# A minibinder against a Jatrophihabitans Crp/Fnr regulator

The target was a Crp/Fnr family transcriptional regulator from Jatrophihabitans, possibly just one domain of it.

Target sequence: MPGEKSRLVSELADYATFADCSKSDITALVDAGGRFTLPAGWPLVQEGIPADACYVLTEGTALVFSQREQIAEIGAGDLVGETTLLGGGQRTATVTSSSRVAGLRVENDALKPVLDKHPKLAEAFRAVYDAHQR

Starting minibinder, 70 residues: MSLIDEDMEEMLKRQKKSGKEFKKFDKEERKSFLKFAKEYAKKVAKLTDSKKLKKRMKKLVDKLEKLDNQ

Predicted complex (target, then binder):
Amino acid sequence: MPGEKSRLVSELADYATFADCSKSDITALVDAGGRFTLPAGWPLVQEGIPADACYVLTEGTALVFSQREQIAEIGAGDLVGETTLLGGGQRTATVTSSSRVAGLRVENDALKPVLDKHPKLAEAFRAVYDAHQR
Amino acid sequence: MSLIDEDMEEMLKRQKKSGKEFKKFDKEERKSFLKFAKEYAKKVAKLTDSKKLKKRMKKLVDKLEKLDNQ
Repeated sequence: MPGEKSRLVSELADYATFADCSKSDITALVDAGGRFTLPAGWPLVQEGIPADACYVLTEGTALVFSQREQIAEIGAGDLVGETTLLGGGQRTATVTSSSRVAGLRVENDALKPVLDKHPKLAEAFRAVYDAHQR
Repeated sequence: MSLIDEDMEEMLKRQKKSGKEFKKFDKEERKSFLKFAKEYAKKVAKLTDSKKLKKRMKKLVDKLEKLDNQ
């Protein structure tokens, strides 16, 4: 029977972030991680604390702060935590839930082998990283 | 060290405010949040130079483990 992971694959496949990824790419991403949920007011990543996981939001909103100033709002379809994964551990911003949020959480150690095997997925993560560096 | 301490004190205040939302979580959502909260508290305990904050985070981990083991 289709399960929660199958639904999550379908949701992620429709996001612009993963537009060039196949269903096989996204299935591998989902299989490497699990669902997460946080109430409002919790950091997904925080300046000064190295992230050890990446998050793909499917529900809710989060606020992005740099040096305590709000610089963005993100929501469903957005990727969080890629800076530590791709940039070597440097923090750039705090991302804090502003509502209940939910989505996919993948630990970086589990994600790296998936990206090695799935070039279109790696390209998607790199594109997000490059966009955030501007 | 004080930036991490200040950020953690603010997060603890937000955690208290979010307790009502946590009560509405289903079983899977509660497990997800408790795992996240424990991992975050352990990281803070490792990073902080504050003896007081380190002790508070270790107590929080113990409390969260008891909730998780209900």

The target's site centred on a loop from P39 to D52, bordered by strand residues T37, L38, Y55 and R105 and by R100 in another loop. The binder met it with helices 1 and 2. All structures and binding effects here were computed, and none was measured. Each mutant was built on and compared with the template, the best design so far. Substitutions always refer to the binder.

## Helix 2 and the target's W42 patch

The first mutant combined F33V, F36E and K46R. Both binder phenylalanines had lain against target L38 and W42, while K46 had no steady partner. These changes decreased the predicted affinity. No reliable binding mode emerged, perhaps because both rings were lost together.

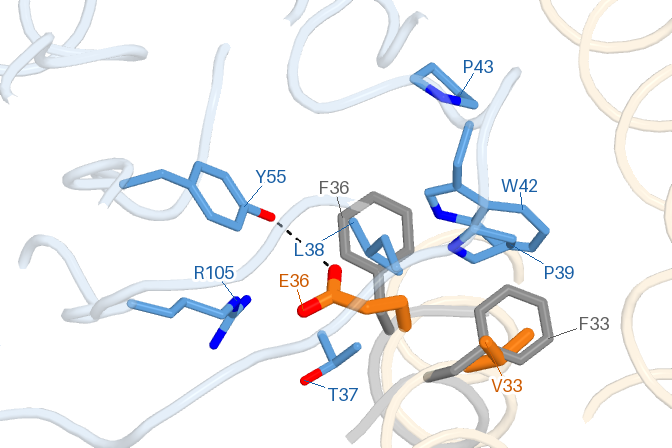
F36E and F33V near target L38, W42 and Y55, with old side chains gray, new ones orange and target residues blue. In every panel, a dashed line is a polar contact in that particular model; the text goes by what most predictions agree on, which may be fewer bonds.

Next came E21N, E29M, S32G and Y40F. Binder E21, S32 and Y40 had hydrogen-bonded to target A40, T37 and Q46, respectively, and E29 had paired with target R100. For predicted binding, the set was harmful. Its placement was uncertain, plausibly from shedding so many polar links.

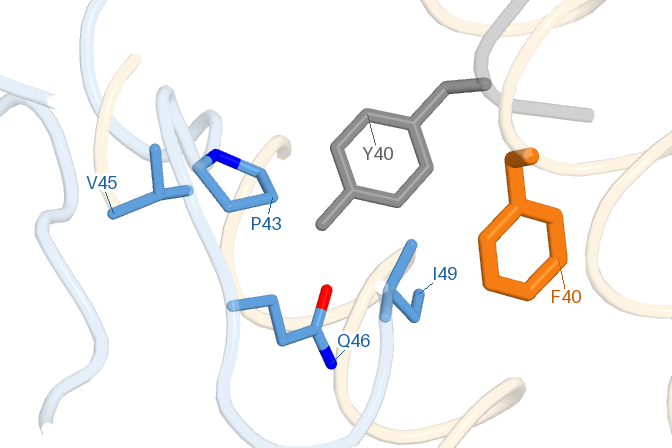
Y40F overlaid on the template's pose, near target P43, Q46 and I49.

M11K, E29R, Y40F and L47Q altered binder residues that had touched target W42, R100, Q46 and I49, respectively. Together they disfavored modelled binding. No dependable pose was found; an arginine facing target R100 may have been repelled.

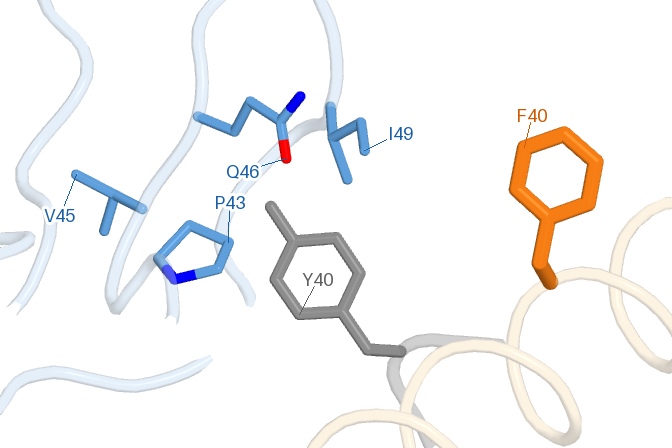
Y40F laid onto the template's pose, beside target Q46 and I49.

D7N, M11Q and F36E followed. Binder D7 had engaged target Q46 and R68, M11 had touched W42, and F36 had rested on L38, W42, L44 and Y55. Predicted affinity increased, and this became the template. Binder Q11 met target P43 and Q46, while N7 made only glancing contacts. Binder E36 hydrogen-bonded to target Y55 and formed a salt bridge with R105, suggesting that this greasy-looking spot rewarded reaching its polar rim, though no substitution was isolated.

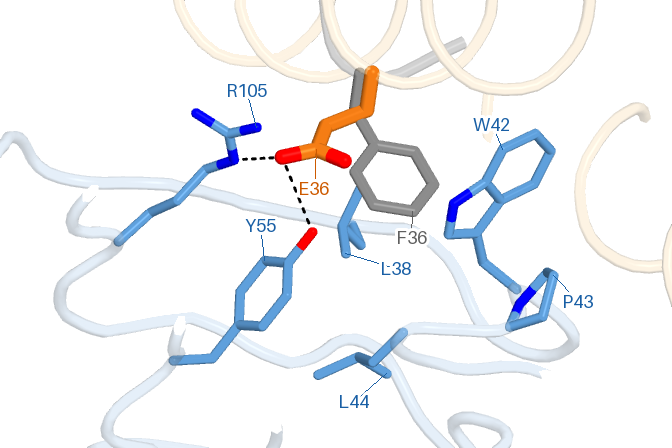
F36E among target L38, W42, Y55 and R105.

Q15D, E29H, F33W and Y40L changed binder Q15, F33 and Y40, all against target W42, and E29, the partner of target R100. The combination was predicted to be very harmful. It could not be placed reliably, possibly through crowding at W42 or loss of the salt bridge.

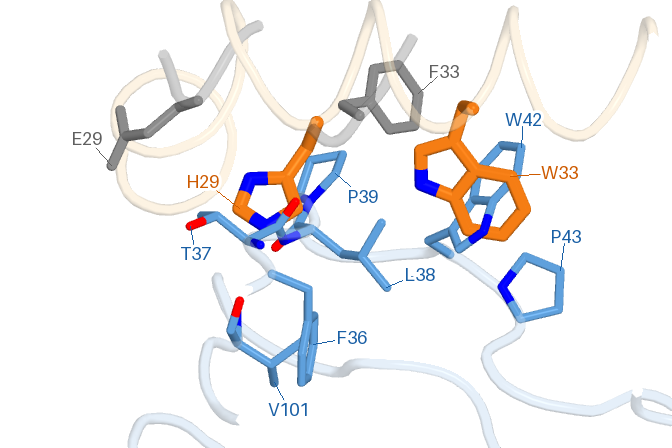
F33W and E29H overlaid on the template's pose, near target T37, P39 and W42.

Another mutant carried F33V, E39A, Y40F and K46R. Binder F33 had touched target P39 and W42, and Y40 had spanned W42, P43, Q46 and I49; E39 had only grazed target R105, and K46 was unpaired. The set strongly favored predicted binding and became the template. The pose shifted: binder V33 kept the ring's partners, F40 merely brushed target I49, R46 paired with target D52, and N7 and M8 settled on I49. A smaller residue 33 may have eased that reseating. The first mutant's substitutions were now all present, so their effect apparently depended on their companions.

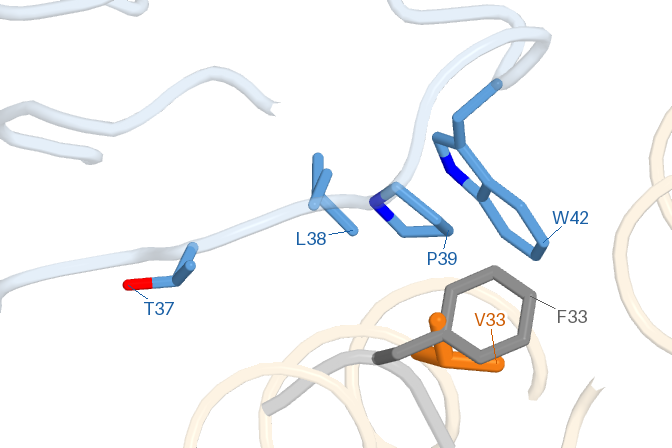
F33V beside target P39 and W42.

## Helix 1 and the edge near target R100

E10K and S18V replaced binder residues touching target Q46 and W42, respectively. They increased the predicted affinity and were carried into the template. Binder K10 hardly reached Q46, whereas V18 covered target P39, G41 and W42. Valine's methyl groups plausibly suited this flat, nonpolar surface better than a hydroxyl.

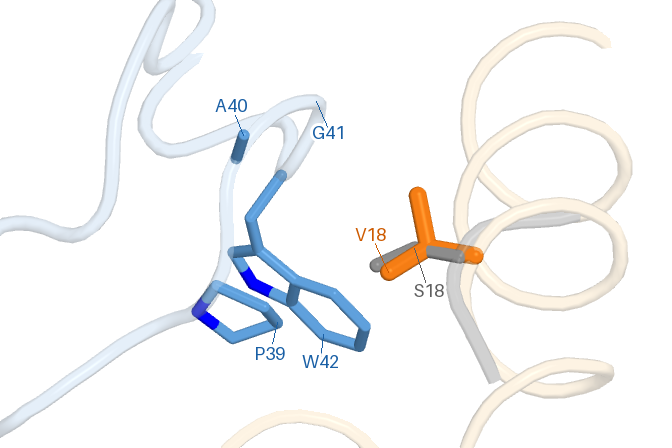
S18V against target P39, G41 and W42.

Then came E29K, K35L and R46Y. Binder E29 and R46 had formed salt bridges with target R100 and D52, and K35 had sat near target R105. In the prediction, these were very harmful. No trustworthy pose remained, probably reflecting the removal of charge pairs at both ends of the site.

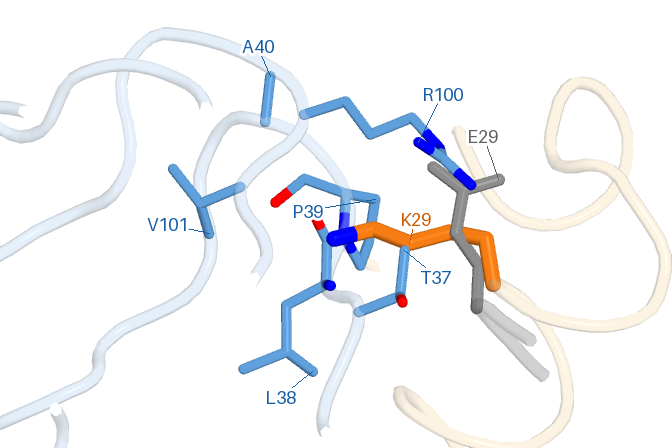
E29K overlaid on the template's pose, near target T37, P39 and R100.

M8Y, Q11M, R14K and E28D changed binder M8, on target I49; Q11 and R14, on P43; and E28, on T37. They strongly disfavored computed binding. The binder moved, with Y8 turning to target Q46, D28 losing T37, and N7 losing target E47 and I49. The bulky tyrosine may have displaced helix 1.

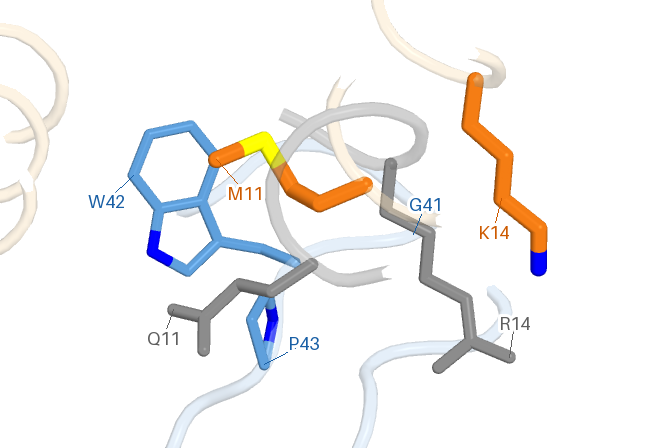
Q11M and R14K near target G41, W42 and P43, with the old binder laid onto the new pose.

## The acidic positions and their neighbors

E29P and E36V removed the binder glutamates paired with target R100 and R105. Predicted affinity fell sharply, and no convincing pose was obtained. Neither replacement could pair with arginine, and proline may also have distorted helix 2.

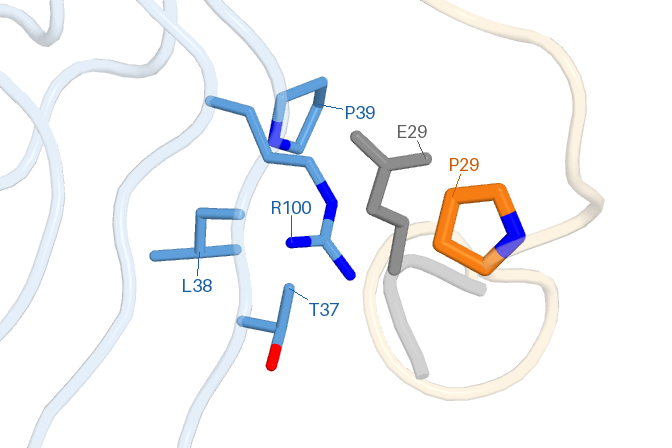
E29P overlaid on the template's pose, near target T37 and R100.

Q15M, E29F, V33W and E36I replaced the same glutamates, along with binder Q15 and V33, both on target W42. For modelled binding, this was very harmful. Placement was unreliable, suggesting that added hydrophobic bulk could not stand in for the charge pairs.

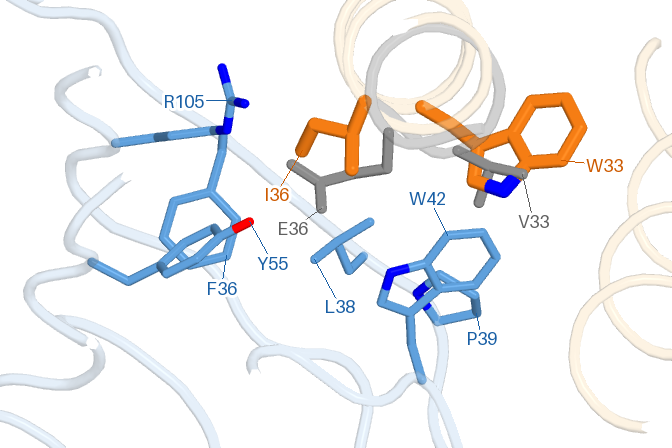
E36I and V33W near target P39, W42, Y55 and R105.

I4Y, Q11S, R14E and E29L came next. Binder I4 had skimmed target G48 and P50, Q11 and R14 had rested on P43, and E29 had engaged T37, P39 and R100. The set strongly disfavored predicted binding and gave no credible pose. Loss of E29 was again a suspect, alongside thinner coverage of P43.

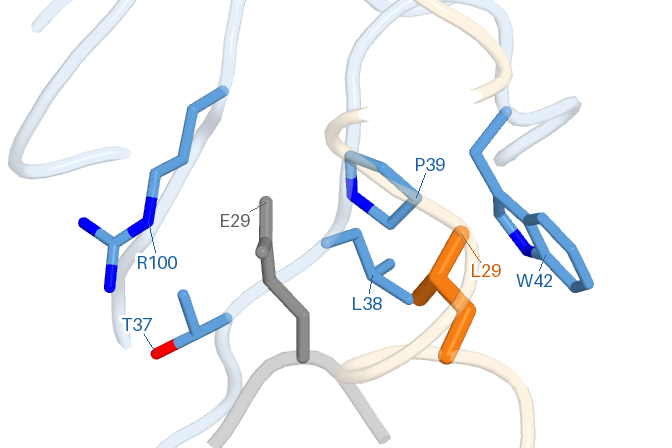
E29L overlaid on the template's pose, near target T37, P39 and R100.

## The rim from target D52 to T37

Q15F and K43F introduced aromatic rings. Binder Q15 had touched target W42 and P43, while K43 had lain along I49, hydrogen-bonded to the P50 backbone and paired with D52. Predicted affinity decreased greatly. Binder F15 kept the same partners, but F43 could only rest against target P50 and D52, and N7 and M8 left I49. Losing the lysine's amino group was the likelier cause.

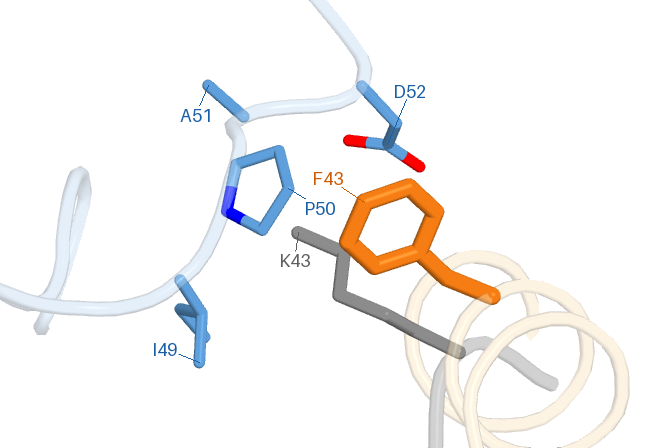
K43F beside target I49, P50 and D52.

K35H and K63E changed binder K35, near the like-charged target R105, and K63, away from the interface. They were essentially inconsequential for predicted binding, so the template stayed. Binder H35 touched R105 and E63 found no partner, suggesting that any repulsion had cost little.

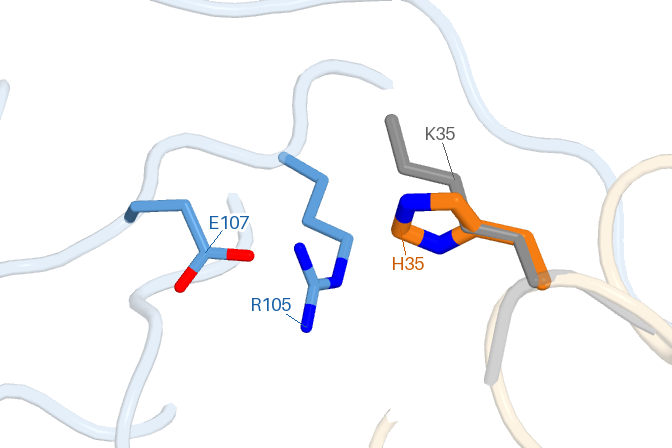
K35H near target R105 and E107.

E28Q and E29H altered neighboring binder glutamates, both on target T37, with E29 also bridging to R100. The pair strongly disfavored modelled binding. No reliable pose survived, consistent with a need for negative charge here.

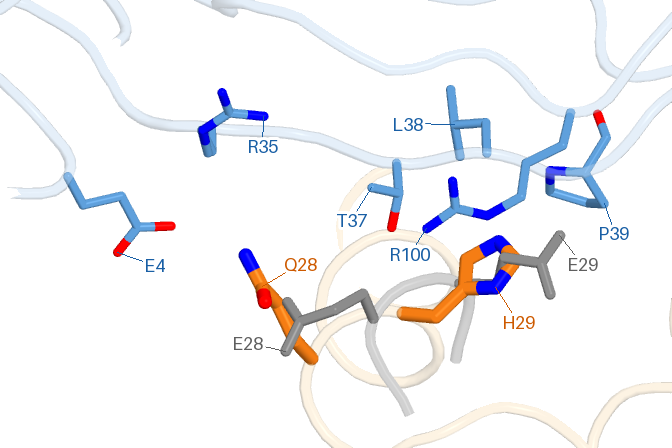
E29H and E28Q near target T37, P39 and R100.

K10E and R14K changed binder K10, which had grazed target Q46, and R14, which had lain on P43. Predicted affinity was little altered, and the template stood. Binder E10 regained Q46, and K14 kept P43 while hydrogen-bonding to target Q46 and T96. Lost contacts at binder E29 and F40 may have offset these additions.

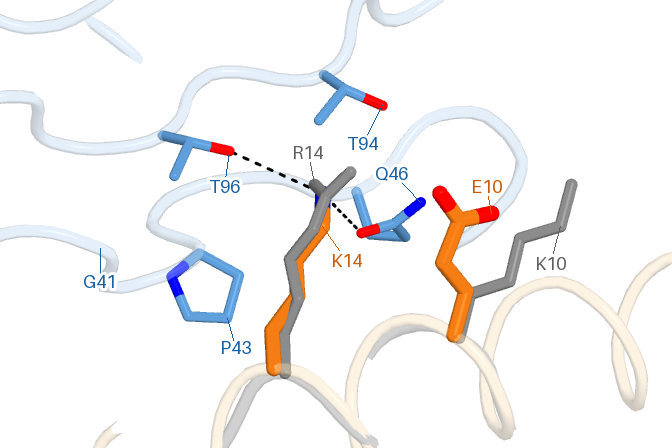
R14K and K10E near target P43, Q46 and T96.

K10E was also combined with K35H, at the binder lysines near target Q46 and R105. This made no clear difference to computed binding and was not kept. Each new side chain touched that same neighbor. Tolerance of the reversion at position 10 suggested that S18V had supplied the earlier gain.

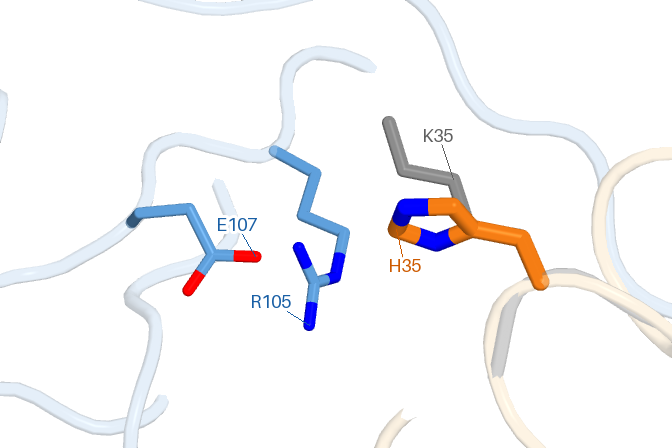
K35H beside target R105 and E107.

Q11M and S32T changed binder Q11, on target P43 and Q46, and S32, hydrogen-bonded to the T37 backbone. Their predicted influence was about neutral, and the template stayed. Binder M11 added target I49, while T32 kept the hydrogen bond and reached target F36. Retaining the old interactions probably made both tolerable.

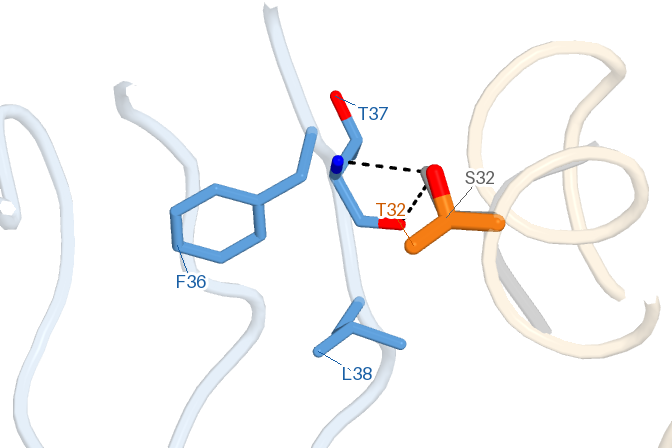
S32T beside target F36, T37 and L38.

## The whole interface

The best design carried D7N, E10K, M11Q, S18V, F33V, F36E, E39A, Y40F and K46R. It was predicted to bind far better than the start, with a confidently modelled interface.

Final sequence: MSLIDENMEKQLKRQKKVGKEFKKFDKEERKSVLKEAKAFAKKVARLTDSKKLKKRMKKLVDKLEKLDNQ

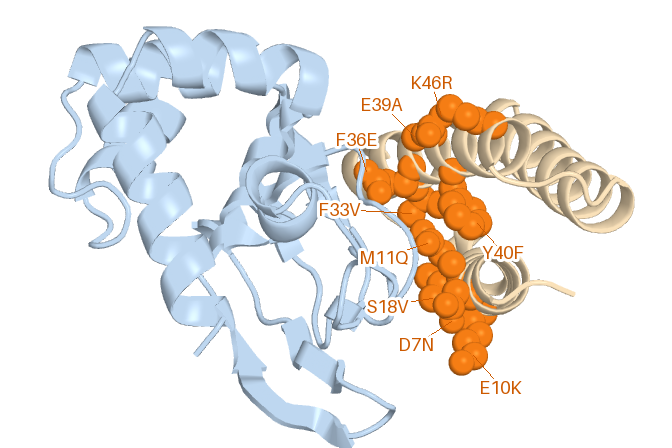
The final complex, with the target pale blue, the binder pale orange and side chains that differ from the start as orange spheres.

The predictions favored compact nonpolar side chains at binder positions 18 and 33, over target P39 and W42, with N7, M8 and F40 around target I49 and Q11 and Q15 along P43. Around that core they favored complementary polar groups: binder E29 for target R100, E36 for target Y55 and R105, K43 and R46 for target D52, and a hydroxyl at binder position 32 for the target's T37 backbone. Binder positions 10 and 35 appeared permissive.

They argued against hydrophobic replacements for those charged residues and against tryptophan at binder position 33. Every mutant that replaced binder E29 fared worse, although it was never changed alone, so these preferences remain inferences from combined substitutions.